The helical face of ClpS, the ATP-dependent Clp protease adapter protein from Moraxellaceae, poses a mixed chemical problem. Methionines, leucines and an isoleucine lie among acidic and other polar side chains, so a binder has to cover greasy surface without stranding polar groups away from water or a hydrogen-bonding partner.

The target sequence is: MSEHDGDQEERHESDVATATPELARPPLYVVVLFNDDYTPMEFVILVLQQYFGLDLDRATEVMLSVHYEGKGVAGVYPRDIAETKAQLVNRHARAEGHPLLCQIEPQSI

The starting design is an 88-residue helical minibinder: SREAYLKAKAALQKALNVYQADPTPETQKAYHKAMQEYIEALIELAYEEGDAESVRKHVKFLEVIPGVKEKDIKKRQEMLREAEAASQ

All structures and binding effects described here are computed, not measured. Each trial makes a substitution in the best design so far, called the reference. Target residues are marked as ClpS or target, and all others belong to the binder.

Trial 1, V64I in helix 3, is predicted to improve binding. Valine touches only ClpS H67, whereas isoleucine also reaches target M63 and Y68, and the binder's K57 settles against target L64. The extra carbon probably helps fill the space at this end of the site. V64I joins the reference.

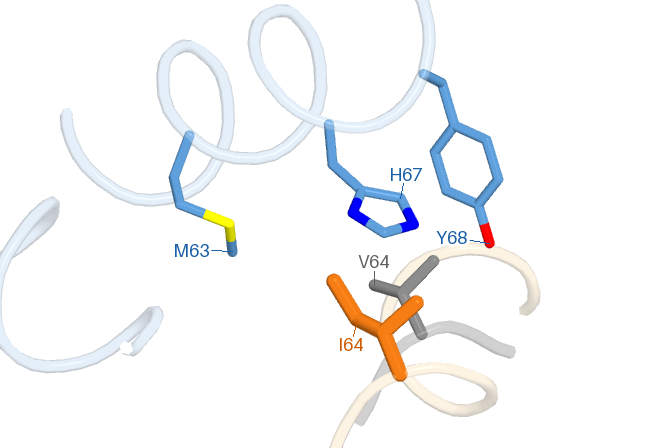
V64I beside ClpS M63, H67 and Y68, with the old side chain in gray, the new one in orange and target residues in blue. The close-ups each come from a single predicted structure, whose polar contacts are dashed; the discussion ignores those that don't recur across predictions.

Trial 2 makes F61Q, also in helix 3, and is expected to hurt badly. The phenylalanine lies against ClpS M41, T60, M63 and L64, a largely nonpolar patch. With glutamine, the binder cannot be placed reliably on the target, which suggests that a polar amide is a poor replacement for the ring. F61 stays.

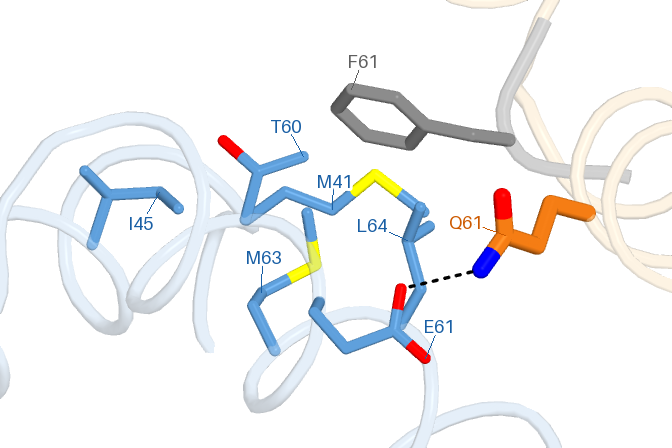
F61Q among ClpS M41, I45, T60, E61, M63 and L64.

In trial 3, K57Y in helix 3 is predicted to impair binding severely. Lysine forms a salt bridge with ClpS E61 and touches target L64, while tyrosine keeps only the latter contact. Losing the charge pair is a plausible cost in this particular reference, and the substitution is dropped.

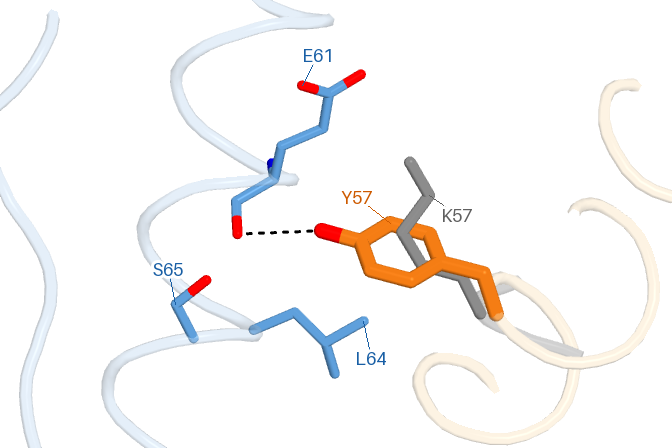
K57Y with ClpS E61, L64 and S65.

H58R, the helix 3 substitution of trial 4, is expected to help. Neither histidine nor arginine makes a lasting contact with the target, and neighboring K57 eases away from ClpS L64, so the contacts do not explain the gain. Arginine's greater preference for helices is one possibility. The reference now carries V64I and H58R.

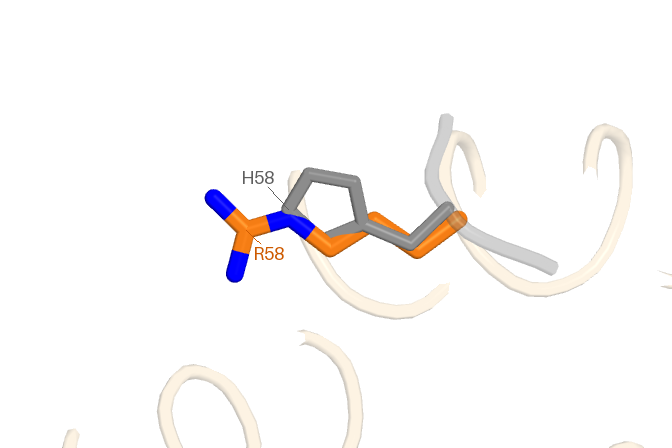
H58R, with no target residue near enough to be drawn.

Trial 5 puts Y38K into helix 2 and is predicted to impair binding greatly. Tyrosine hydrogen-bonds to ClpS D57 and rests against target T60. Lysine could in principle pair with the aspartate, but no dependable binding arrangement emerges. A flexible, charged chain apparently cannot stand in for a hydroxyl held on a rigid ring, so Y38 remains.

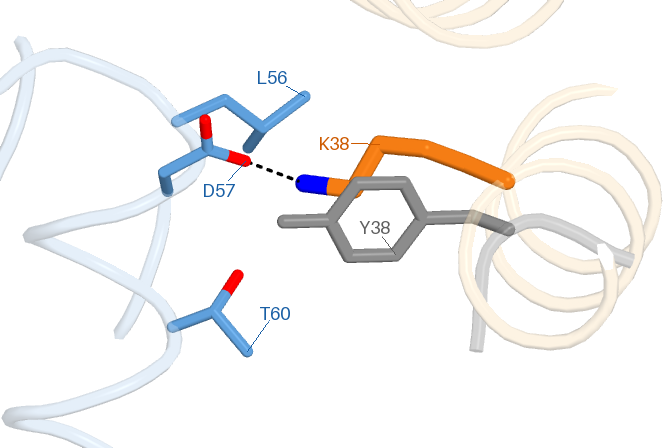
Y38K near ClpS L56, D57 and T60.

Trial 6, Q13W in helix 1, is expected to hurt a great deal. Glutamine makes a hydrogen bond with ClpS Q49, and the tryptophan variant's position on the target is uncertain. The bulky indole may both forfeit that bond and crowd the interface. The reference is unchanged.

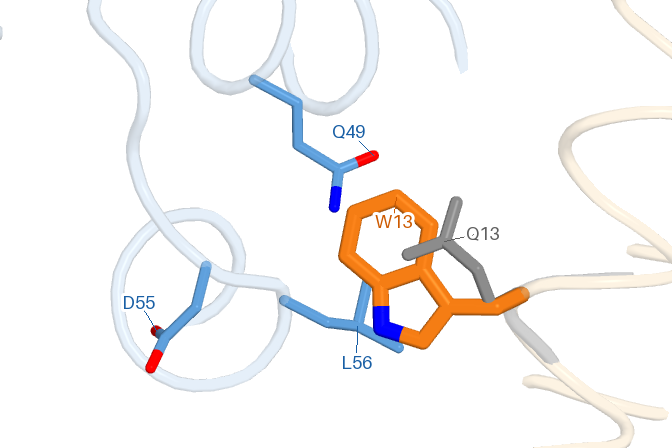
Q13W, laid onto the earlier design's pose, with ClpS Q49, D55 and L56.

For trial 7, H32Y in helix 2 is predicted to impair binding. Histidine hydrogen-bonds to ClpS E42, and tyrosine does the same while also leaning against that glutamate. Nothing obvious is lost, so the contacts leave the setback unexplained. H32 is kept.

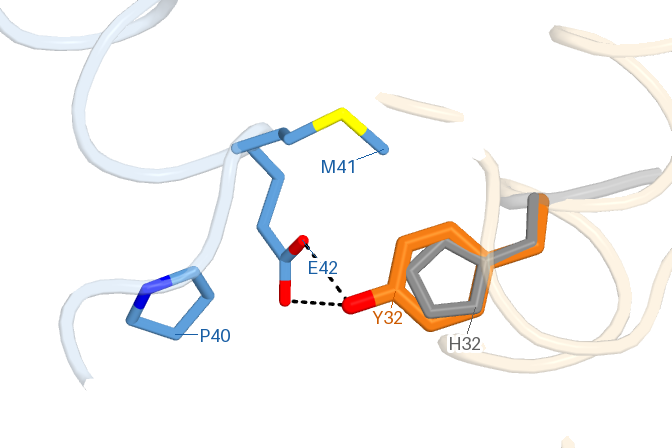
H32Y next to ClpS P40, M41 and E42.

Trial 8 brings L12F to helix 1 and is predicted to improve binding substantially. Leucine touches ClpS L56, while phenylalanine spans target L56 and T60. Nearby, L16 gains contact with target I45. The hydrogen bonds around target E42 also rearrange: Q28 and H32 let go, Y31 forms one, and Q20 bonds to its backbone. The broader ring seems to fit better and shift how the helices sit. L12F is carried forward.

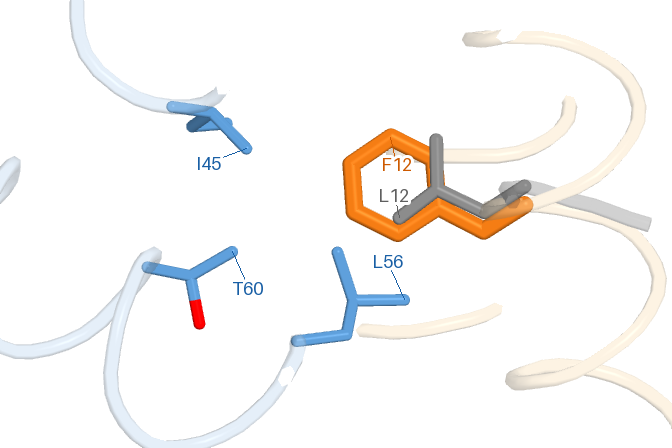
L12F with ClpS I45, L56 and T60.

With K57W in trial 9, predicted binding is about the same. By now the lysine only grazes ClpS L64, whereas tryptophan lies against target L64, Y68 and E69, to no clear benefit. The earlier salt bridge is absent from this reference, which may be why an aromatic residue is tolerated here but was costly in trial 3. The reference keeps lysine.

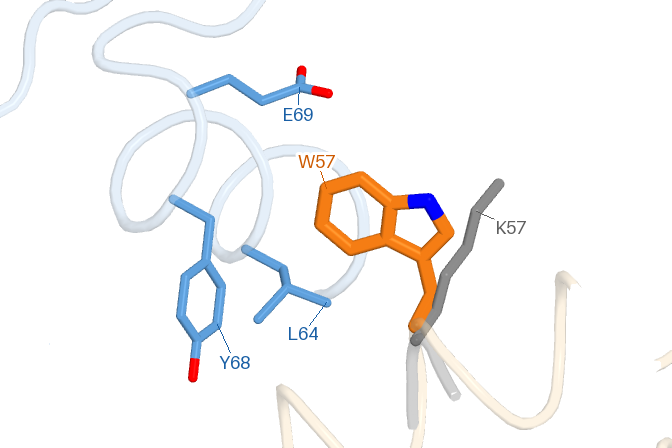
K57W alongside ClpS L64, Y68 and E69.

Trial 10, K9Y in helix 1, is expected to hurt severely. Lysine runs along ClpS L56 and D57 and makes a salt bridge with the aspartate. The tyrosine variant yields no trustworthy placement, plausibly because a neutral ring cannot supply that charge pairing. It is not adopted.

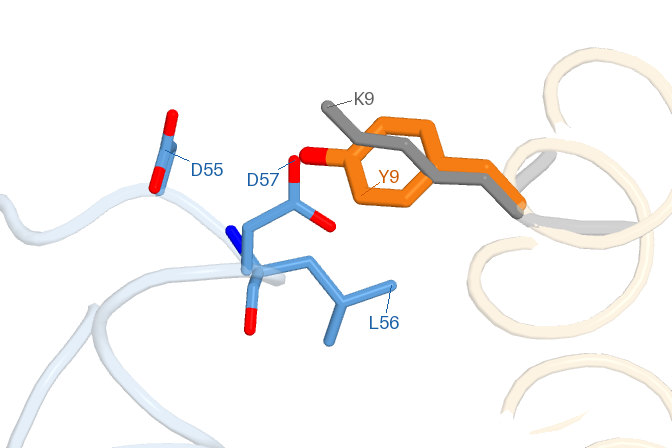
K9Y, superimposed on the earlier design's pose, with ClpS D55, L56 and D57.

In trial 11, Y38H is predicted to impair binding sharply. In this reference the tyrosine hydrogen-bonds to both ClpS D57 and T60, but the shorter histidine engages only the aspartate. F61 also loses target T60 and M63, and K60 loses its backbone hydrogen bond with target Y68. New contacts, including M35 with target M63 and I39 with target L64, apparently do not compensate. Tyrosine stays.

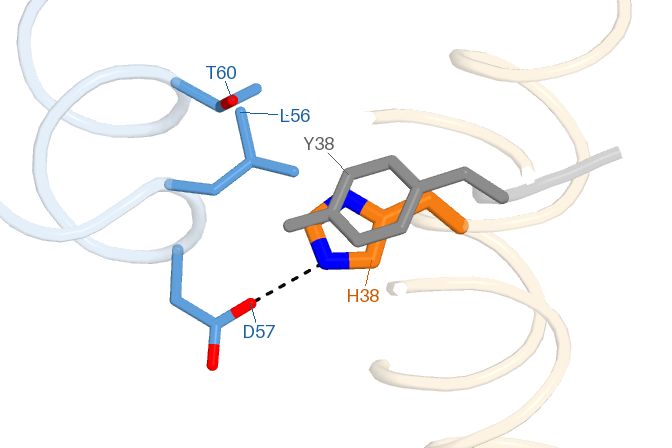
Y38H beside ClpS L56, D57 and T60.

Trial 12 makes F12I, which is expected to hurt considerably. Isoleucine holds on to ClpS L56 but not T60. K9 no longer lies against target D57, and L16 loses target E42 and I45, although Q28 and H32 regain their bonds to that glutamate. Like the original leucine, isoleucine probably lacks the ring's reach, so F12 is retained.

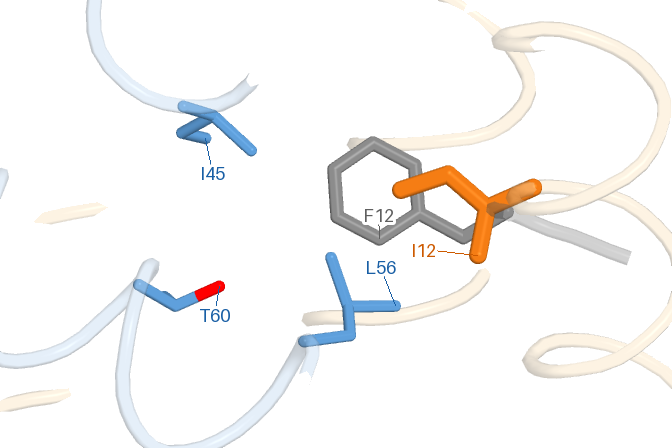
F12I near ClpS I45, L56 and T60.

K9R, in trial 13, leaves predicted binding essentially unchanged. Arginine gives up lysine's close fit along ClpS L56 and D57 but preserves the salt bridge. Taken with K9Y, this suggests that the positive charge matters more than the exact shape carrying it. The reference stays with K9.

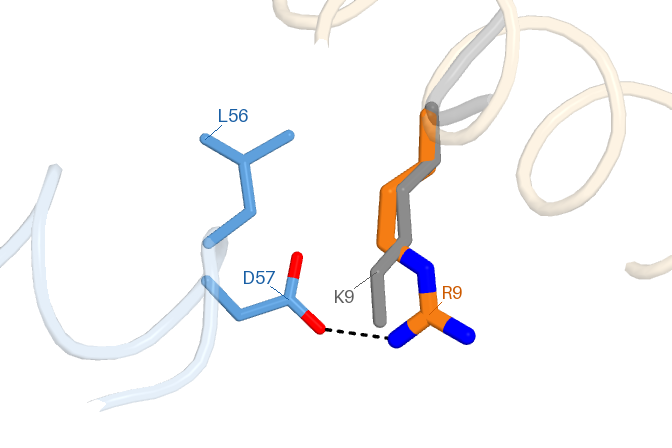
K9R with ClpS L56 and D57.

Trial 14, Y38F, is predicted to impair binding heavily. The ring still touches ClpS D57 and T60 but cannot hydrogen-bond to them. Elsewhere, Q13 loses its bond to target Q49 and K60 its backbone bond with target Y68, while M35 and I39 pick up nonpolar contacts. Since only the hydroxyl is removed, this is the clearest sign that it matters. Y38 is kept.

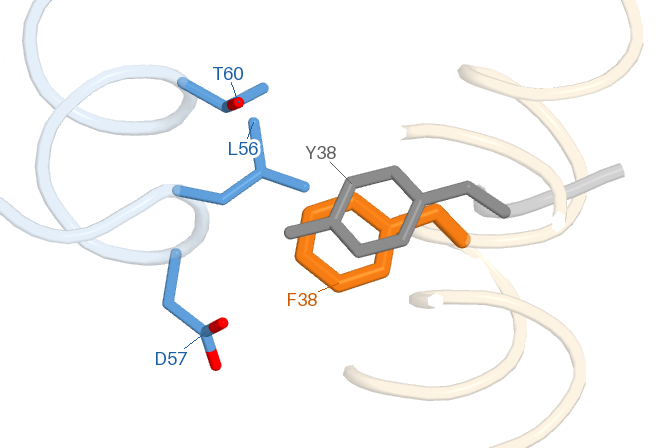
Y38F next to ClpS L56, D57 and T60.

In trial 15, Y19W in helix 1 is expected to hurt markedly. Tyrosine rests on ClpS E42, and tryptophan adds target L46. However, F12 loses target T60, L16 loses target I45, and Q20 no longer bonds to the backbone of target E42. The larger ring may win its own contact by displacing the rest of the helix. It is discarded.

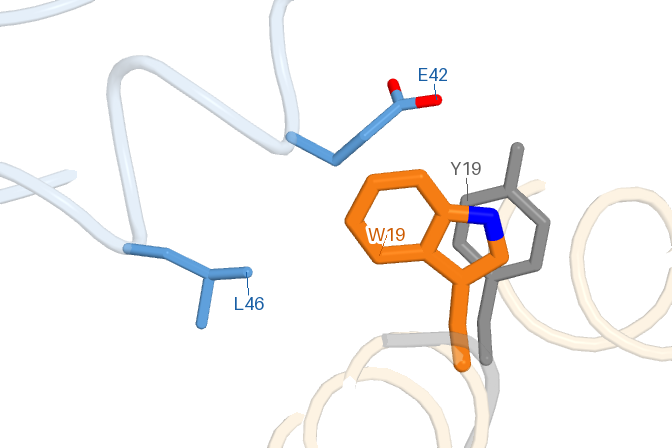
Y19W with ClpS E42 and L46.

Trial 16 introduces I64K and is predicted to impair binding greatly. Isoleucine now nestles against ClpS M41, H67 and Y68, of which lysine retains only the tyrosine. Y38 also loses its hydrogen bond to target T60, and F61 its contact there. The spot appears to suit a compact nonpolar side chain, and I64 remains.

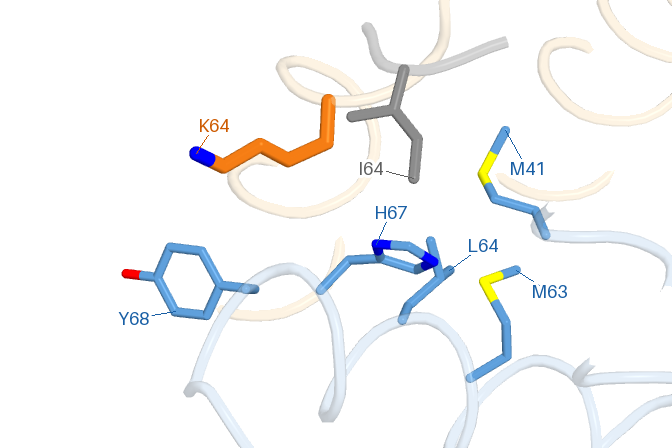
I64K among ClpS M41, M63, L64, H67 and Y68.

Y31S in helix 2, the substitution of trial 17, is expected to help. Tyrosine touches ClpS E42 and hydrogen-bonds to its side chain and backbone, and serine keeps all but the backbone bond. L16 and Y19 gain target L46, with L16 leaving target I45, and Q20 trades its bond to the target E42 backbone for one to target Q50. Removing bulk may let helix 1 settle more comfortably. Y31S enters the reference.

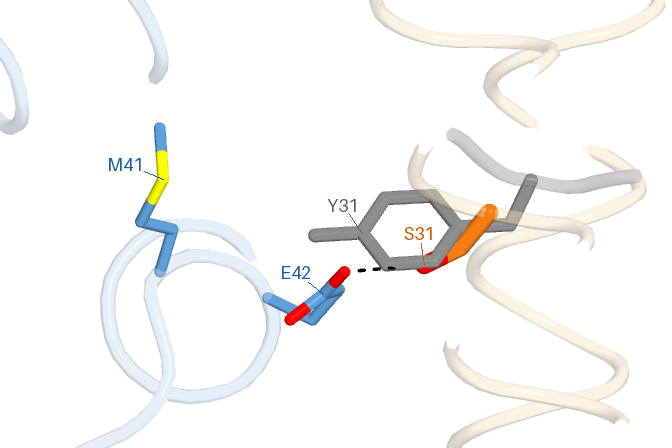
Y31S beside ClpS M41 and E42.

Trial 18, K60E in helix 3, is predicted to make little difference. Both residues lie against ClpS Y68 and make a backbone hydrogen bond with it. Neither interaction needs a particular charge, which probably explains why reversal is tolerated. K60 is left in place.

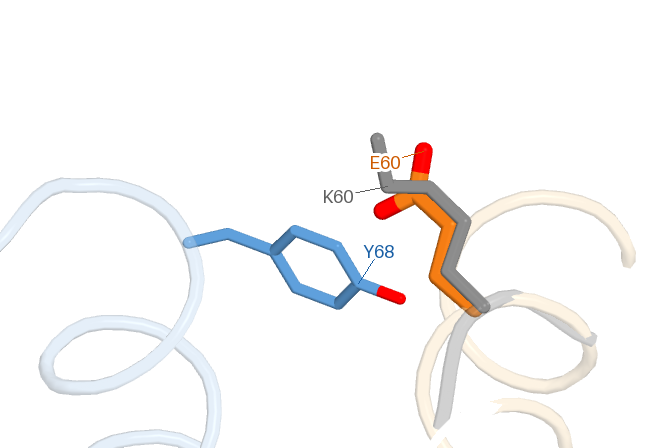
K60E with ClpS Y68.

In trial 19, Q20K in helix 1 is expected neither to help nor to hurt appreciably. Lysine reproduces glutamine's contact with ClpS L46 and its hydrogen bond to target Q50, so either long hydrogen-bond donor seems to serve. The reference keeps Q20.

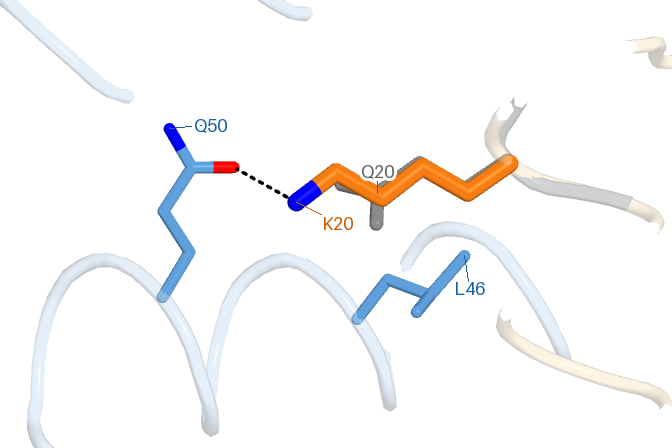
Q20K near ClpS L46 and Q50.

The best design overall combines L12F, Y31S, H58R and V64I. It is predicted to bind far better than the starting design, and its interface is modelled with confidence.

Its sequence is: SREAYLKAKAAFQKALNVYQADPTPETQKASHKAMQEYIEALIELAYEEGDAESVRKRVKFLEIIPGVKEKDIKKRQEMLREAEAASQ

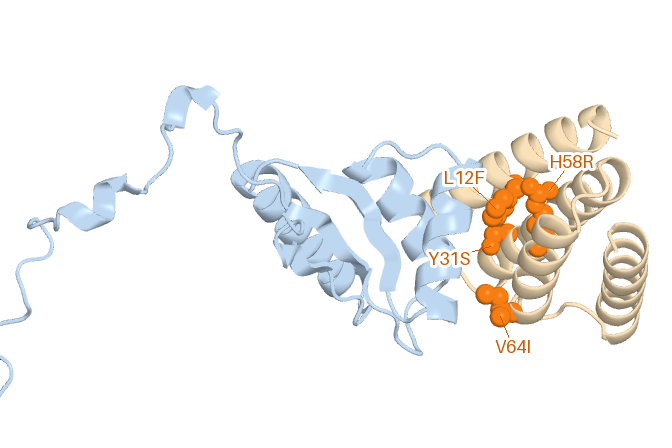
The whole final complex, with ClpS in pale blue, the binder in pale orange and the side chains of L12F, Y31S, H58R and V64I as orange spheres.

Against this target, the predictions favor well-fitted nonpolar side chains on helices 1 and 3. In the final complex, F12 covers ClpS I45 and L56, and it does much better than leucine or isoleucine. F61 sits on target M41, T60, M63 and L64, while I64 meets target M41, H67 and Y68. ClpS D57 appears to want specific polar partners: a positive charge at binder position 9, either lysine or arginine, and tyrosine with its hydroxyl at position 38. Y5 also bonds to that aspartate, though no trial tests it.

Around ClpS E42, the predictions favor modestly sized polar residues, with S31 and H32 hydrogen-bonding alongside Q28. Q13 pairs with target Q49, and L16 and Y19 cover target L46. Arginine is preferred at binder position 58 without any clear interface role, while position 20 accepts lysine and position 60 glutamate. The changes to avoid are polar replacements for F61 or I64, loss of the charge at position 9 or the tyrosine at 38, and larger aromatics at 13, 19 or 32. Extra contact by one side chain is no guarantee of better predicted binding, so judge each substitution by what happens across the whole interface.